# Fitting a nanobody to an aromatic helix and its polar rim

This site asks a binder to cover greasy, aromatic side chains while leaving the charged and polar groups beside them with either water or a hydrogen-bond partner. The target is an AP complex mu/sigma subunit domain-containing protein from Pleistophoridae, and the binder is a nanobody. All structures and outcomes here come from a structural model, so treat them as plausible predictions that no experiment has checked.

Target sequence: MINTIFLCNPEGEYRIKRSFTLEKIDLRSAFKTKLALRNFFRFEGKLYVVKTYKLIKIVFVVENENPFITFYYIDSLFQLLNAYFSGFSESNLIYNYEEAYYMLDSMFLDGKLIQNNRELILDNTKAFFRRKRAQKS

Starting nanobody: QVQLQESGGGLVQPGGSLRLSCAASGSSFSNYYMGWYRQAPGKQRELVAAISPGGTTYYADSVKGRFTISRDNAKNTVYLQMNSLKPEDTAVYYCTAFNSTTGNQYWGQGTQVTVSS

Structure prediction before any mutation:
Amino acid sequence: MINTIFLCNPEGEYRIKRSFTLEKIDLRSAFKTKLALRNFFRFEGKLYVVKTYKLIKIVFVVENENPFITFYYIDSLFQLLNAYFSGFSESNLIYNYEEAYYMLDSMFLDGKLIQNNRELILDNTKAFFRRKRAQKS
Amino acid sequence: QVQLQESGGGLVQPGGSLRLSCAASGSSFSNYYMGWYRQAPGKQRELVAAISPGGTTYYADSVKGRFTISRDNAKNTVYLQMNSLKPEDTAVYYCTAFNSTTGNQYWGQGTQVTVSS
Repeated sequence: MINTIFLCNPEGEYRIKRSFTLEKIDLRSAFKTKLALRNFFRFEGKLYVVKTYKLIKIVFVVENENPFITFYYIDSLFQLLNAYFSGFSESNLIYNYEEAYYMLDSMFLDGKLIQNNRELILDNTKAFFRRKRAQKS
Repeated sequence: QVQLQESGGGLVQPGGSLRLSCAASGSSFSNYYMGWYRQAPGKQRELVAAISPGGTTYYADSVKGRFTISRDNAKNTVYLQMNSLKPEDTAVYYCTAFNSTTGNQYWGQGTQVTVSS
């Protein structure tokens, strides 16, 4: 079960946070322990799985989840975001956060993967935001 | 289906090195997440290292900086280079393959690593 997904800078300042529980996760406290230099670690009873893409970290906080499936989730999310933005960066997350949340919510519901068809999600995202921009008159 | 065969285990002194190999038979090796688990007597099996199809690596805290996982897709083989070995690294080491399309995970028979004076 996925508890929370973060997309953050190296210091743990998140630009995107998607929580599937009411439990509050203090990402900065976990990062201060230098455990965040690792790909996966336990902190306060939860497994943190972290992947760095230049200056962005993707963090999945999971409970009783197989690490291999979590590695797969991170790789899949990165490939989707990187394809949509033609190069994944912090400024994409700051200035295009609505697109990022849309794609996250297309992939995950209630802490579970519900869709991993990258081409379908890309097409739906582009169509949705094309319509949204057209209505802005 | 994938069959996995580990090799390279043995007895080594503390501070020594070993290189484990895992040969995979079957198609689509390049599409699998590969990894190493270990199990010491009386303990739960734990993930040590993993490598994605694209070559991204993951390490347990206890081995980071000492162990290196790599893969050779031409040889259908994954390796674990273990340096600066400690007595607490003593365990049976299992190769594993994970197919993200099917969700299936396959296991080798294991190879013993013993770190003792």

Numbering runs sequentially along each chain rather than following an antibody scheme. The target presents F68, I69, F71, Y72 and D75 on a helix, with R38, N39, K51 and N66 around it. Each step modifies the running best, initially the starting nanobody, and is compared with it.

## The helix face and its borders

The first step, T56I in CDR2, ranks far worse. The binder's threonine packs against target K51, while the variant has no reliable pose to inspect. Isoleucine replaces a hydroxyl with more hydrocarbon, which probably suits a lysine's neighborhood poorly.

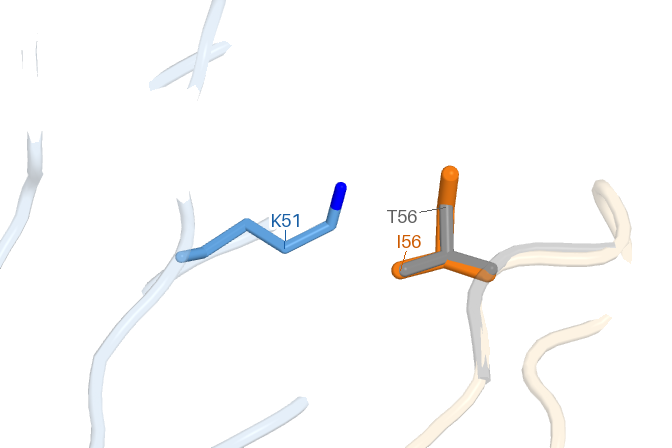
T56I overlaid on the earlier pose near K51, with the old side chain gray, the new one orange and target residues blue. In every panel, a dashed line is a polar contact in that particular model; the discussion ignores those that don't recur across predictions.

Y33S in CDR1 gives a large predicted loss. The tyrosine lies against target F68, F71, Y72 and D75 and hydrogen-bonds to D75, serving both kinds of chemistry at once. Serine is presumably too short for either job, and the model cannot place the variant with confidence.

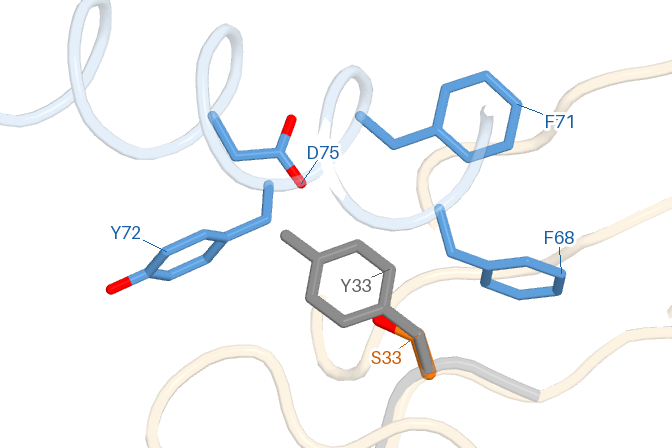
Y33S overlaid on the earlier pose, with target F68, F71, Y72 and D75.

With T96R in CDR3, the modelled interaction gets much weaker. Threonine sits against target F68, and no dependable arrangement emerges with arginine. A long, charged side chain is likely hard to accommodate beside that ring.

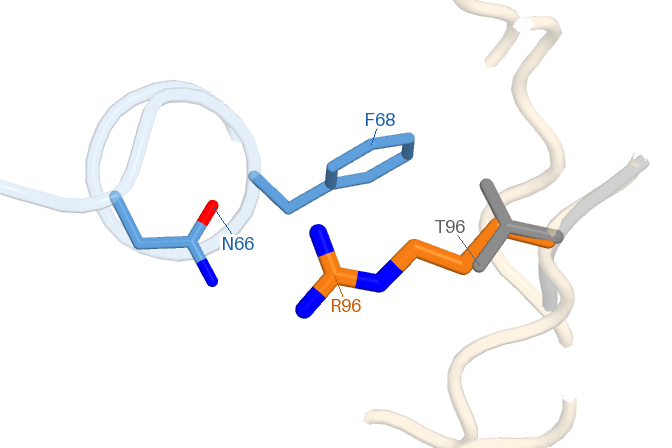
T96R overlaid on the earlier pose, with target N66 and F68.

Q105M, also in CDR3, is predicted to bind far more weakly. Glutamine hydrogen-bonds to target N66, and methionine trades its amide for a nonpolar thioether. The pose becomes uncertain, so a preference for polarity here is only an inference.

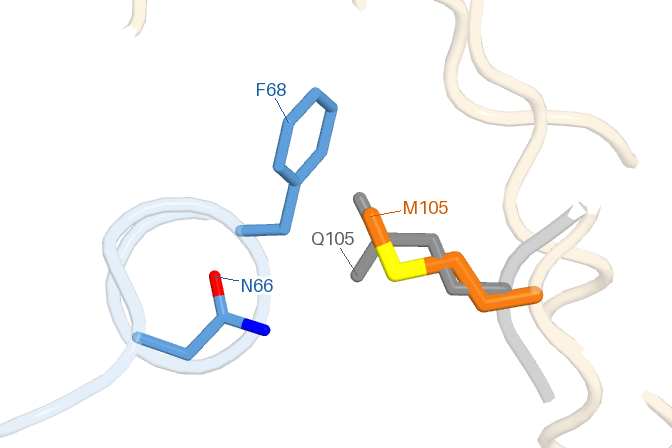
Q105M overlaid on the earlier pose, with target N66 and F68.

Y33T ranks far worse, again without a trustworthy pose. Threonine has a methyl group more than serine but still lacks the ring and the reach toward target D75. Together, the two substitutions suggest that a hydroxyl alone cannot stand in for this tyrosine.

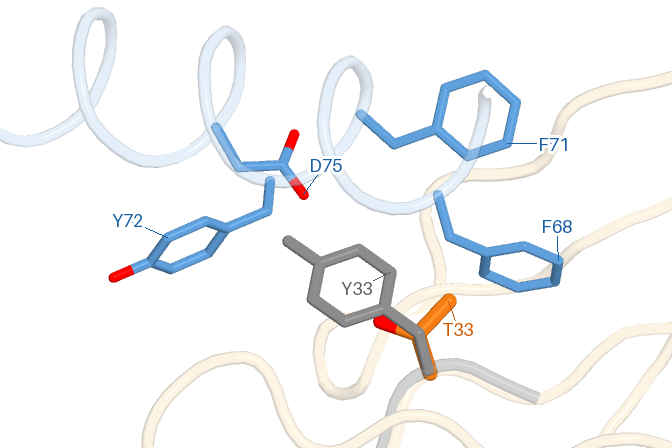
Y33T overlaid on the earlier pose, with target F68, F71, Y72 and D75.

## The CDR loops, in and around the contact

T56N with T101P brings a predicted gain, and both carry forward in the new running best. Where T56 packs on target K51, asparagine just brushes K51 and D75, placing an amide near both charges. Position 101 in CDR3 has no consistent target contact before or after, though proline may stiffen the loop. Neither change can be credited separately.

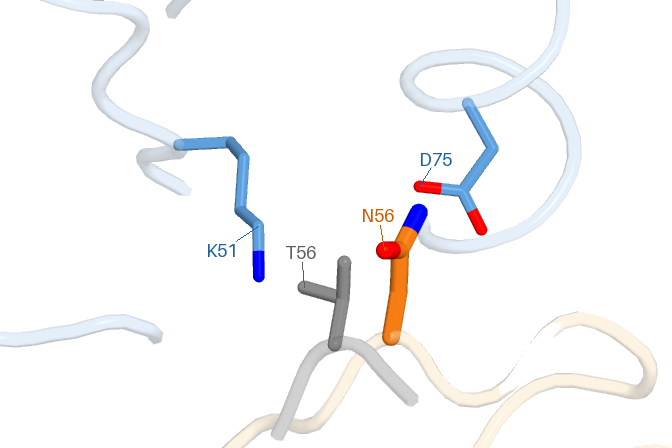
T56N, with target K51 and D75.

G35V in CDR1 makes the modelled interaction much weaker. Glycine only grazes target F68, and the valine variant has no convincing pose. The absence of a side chain may be what leaves room for the target's ring.

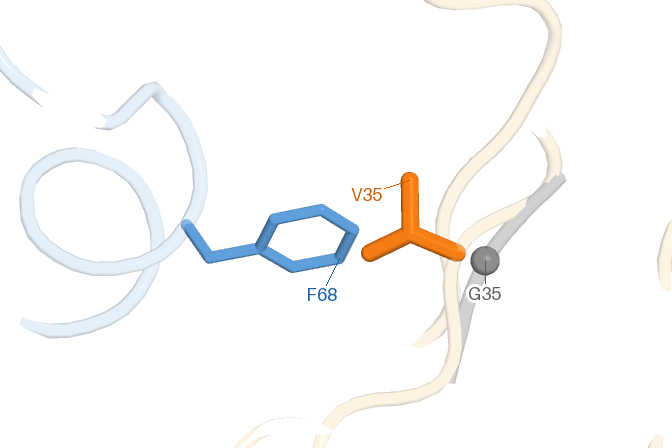
G35V overlaid on the earlier pose, with target F68.

S28T leaves the ranking about level and is not kept. Neither residue at this CDR1 position touches the target consistently, so the extra methyl group probably has little to affect.

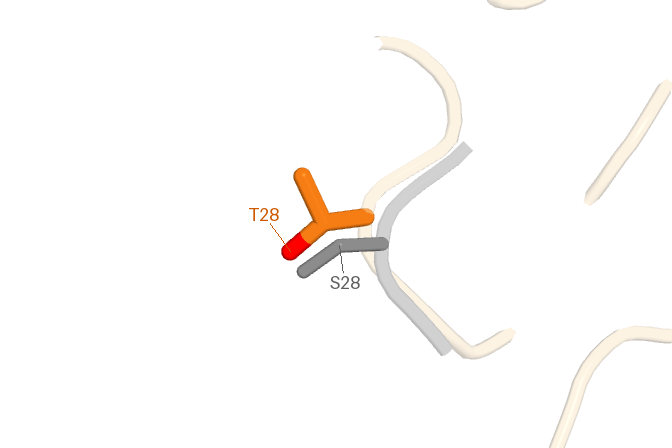
S28T, with no target residue close enough to draw.

For S52N in CDR2, the predicted loss is large. Serine sits at the very edge of contact with target D75. Asparagine could hydrogen-bond to a carboxylate in principle, but the model finds no secure placement for this variant, perhaps because the larger group crowds the spot.

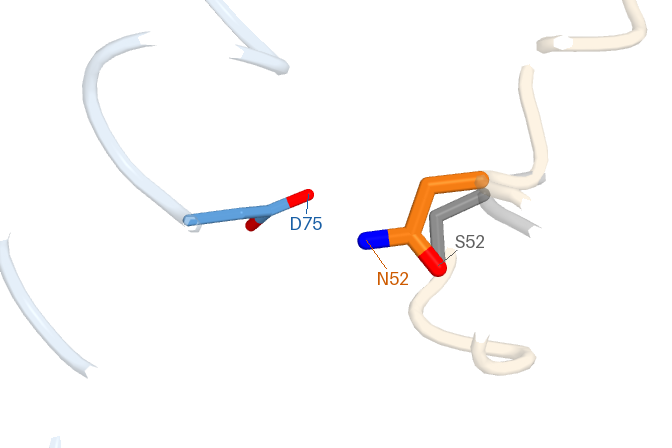
S52N overlaid on the earlier pose, with target D75.

N104K in CDR3 ranks better and joins the running best. Neither asparagine nor lysine makes a lasting target contact, although the binder's Y58 now packs on target V49. Any effect seems indirect, and the contacts do not reveal its cause.

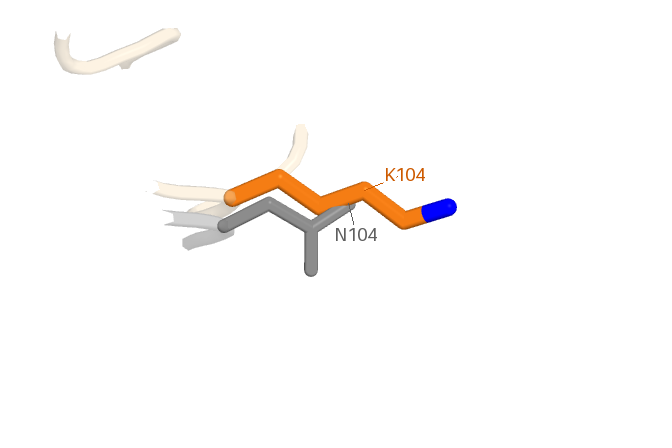
N104K, with no target residue close enough to draw.

## CDR3 along the helix

S100R with Q105N is predicted to bind more weakly. The binder shifts pose: in place of serine's packing on target Y72, arginine forms a salt bridge with D75 but also comes near the like charge of K51. At 105, the hydrogen bond to target N66 gives way to a faint touch on I69. Either change could be responsible, and a new salt bridge evidently does not guarantee a gain.

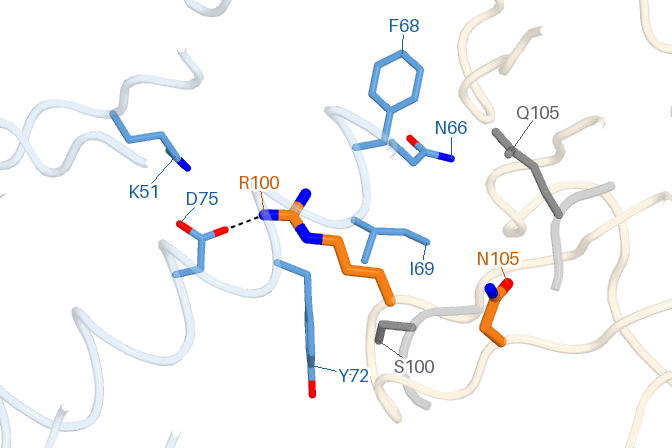
S100R and Q105N, with target K51, N66, F68, I69, Y72 and D75.

With S100P, the modelled interaction gets stronger, and this becomes the running best. Proline packs on target Y72 as serine does, and the binder's N56 gains a hydrogen bond to target D75. Proline's ring is a good general partner for an aromatic face, and next to P101 it may help hold the loop in shape.

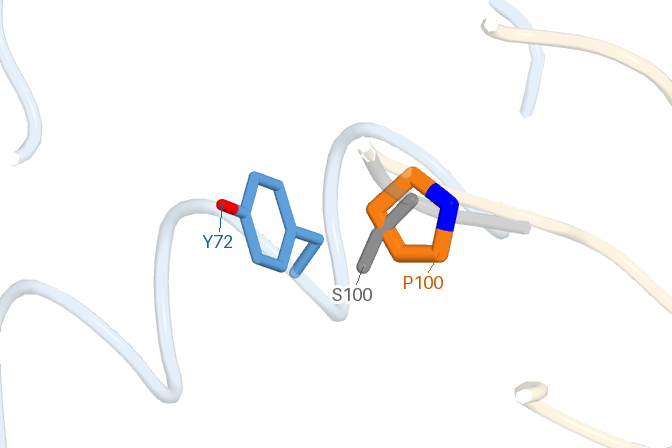
S100P, with target Y72.

F98L ranks far worse. Phenylalanine packs on target F68 and I69, whereas leucine contacts F68 and Y72. New contacts appear, pairing binder Y37 with target N66, S52 with F71 and the P100 backbone with Y72. However, binder L47 loses target F71, and Y58 loses both its packing on I74 and its hydrogen bond to D75. The aromatic ring seems to help seat the whole interface.

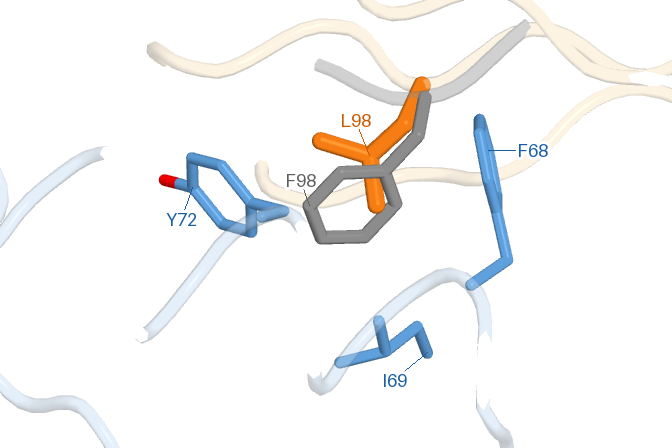
F98L with the old binder overlaid on the new pose, showing target F68, I69 and Y72.

## The polar rim and the adjoining core

S52G with N56G produces a large predicted loss. In the running best, N56 hydrogen-bonds to target K51 and D75, and S52 lightly touches D75. The double glycine variant has no reliable pose. Lost polar groups and a floppier CDR2 are both plausible causes, and the two changes cannot be separated.

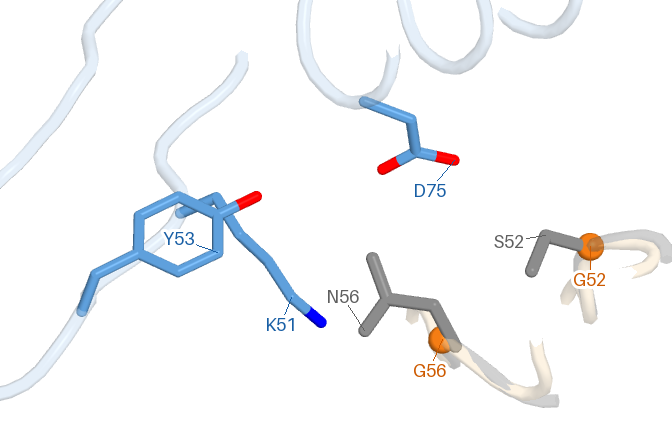
S52G and N56G overlaid on the earlier pose, with target K51, Y53 and D75.

Q105E makes little difference to the ranking and is not carried forward. The hydrogen bond to target N66 fades to a marginal contact, while binder K64 picks up packing on target L37. That bond therefore looks dispensable. Given the methionine result, a polar group of about glutamine's size may matter more.

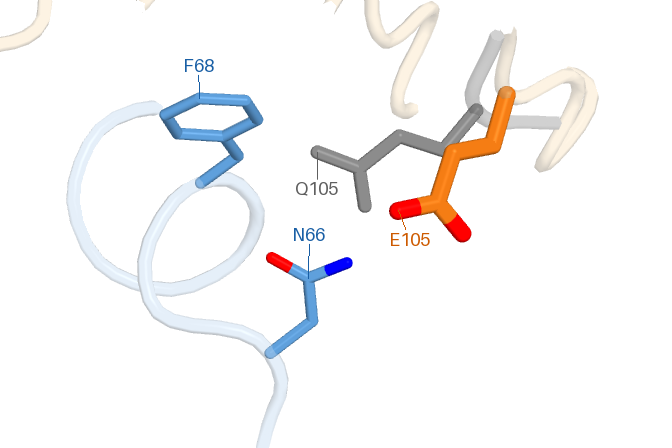
Q105E, with target N66 and F68.

A50N in CDR2 is predicted to bind more weakly. Asparagine still packs on target F68 and F71, as alanine does, but its neighbors suffer. Binder N56 loses its hydrogen bond to D75, the T57 backbone loses its bond to K51, and Y58 no longer packs on K51. A larger, polar group against the rings probably nudges CDR2 out of position.

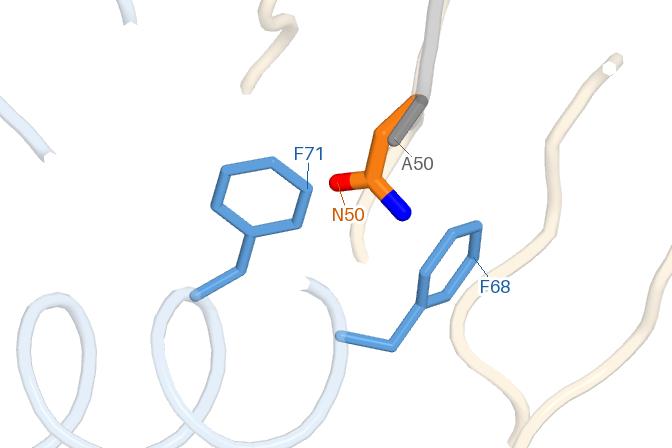
A50N, with target F68 and F71.

## The interface as a whole

The best design overall carries T56N, S100P, T101P and N104K. It ranks far better than the start, and its interface is predicted with confidence.

Final nanobody: QVQLQESGGGLVQPGGSLRLSCAASGSSFSNYYMGWYRQAPGKQRELVAAISPGGNTYYADSVKGRFTISRDNAKNTVYLQMNSLKPEDTAVYYCTAFNPPTGKQYWGQGTQVTVSS

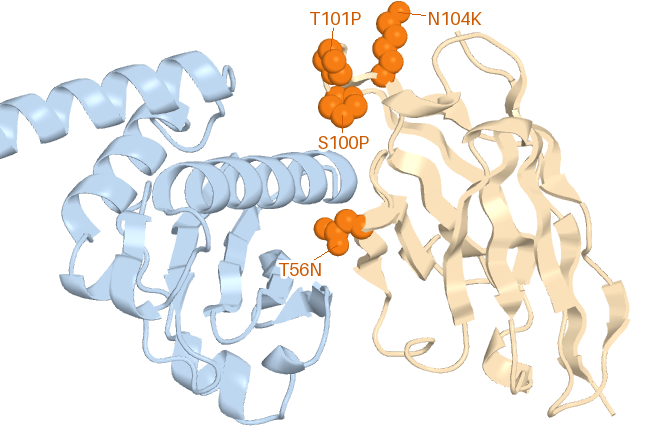
The final complex, with the target pale blue, the binder pale orange and side chains that differ from the start as orange spheres.

The predictions favor close, largely nonpolar cover for target F68, F71 and Y72. On the binder, that means aromatic rings at Y33 and F98, small residues at G35, A50 and T96, and proline at 100. Framework residues Y37 and L47 add packing, though neither is varied here.

Around that core, the model favors neutral hydrogen-bonding groups: binder Y33, N56 and Y58 meet target D75, N56 also reaches K51, and S52 stays small. Position 105, near target N66, accepts glutamine or glutamate. Binder D61, also untested, forms a salt bridge with target R38. P101 and K104 belong to the favored design without steady contacts of their own.

What the predictions discourage is shrinking Y33 or F98, crowding F68 with bulky or charged side chains, putting greasy residues at 56 or 105, and stripping both 52 and 56 to glycine. Be cautious, too, about aiming a positive charge at target D75, since K51 lies close by.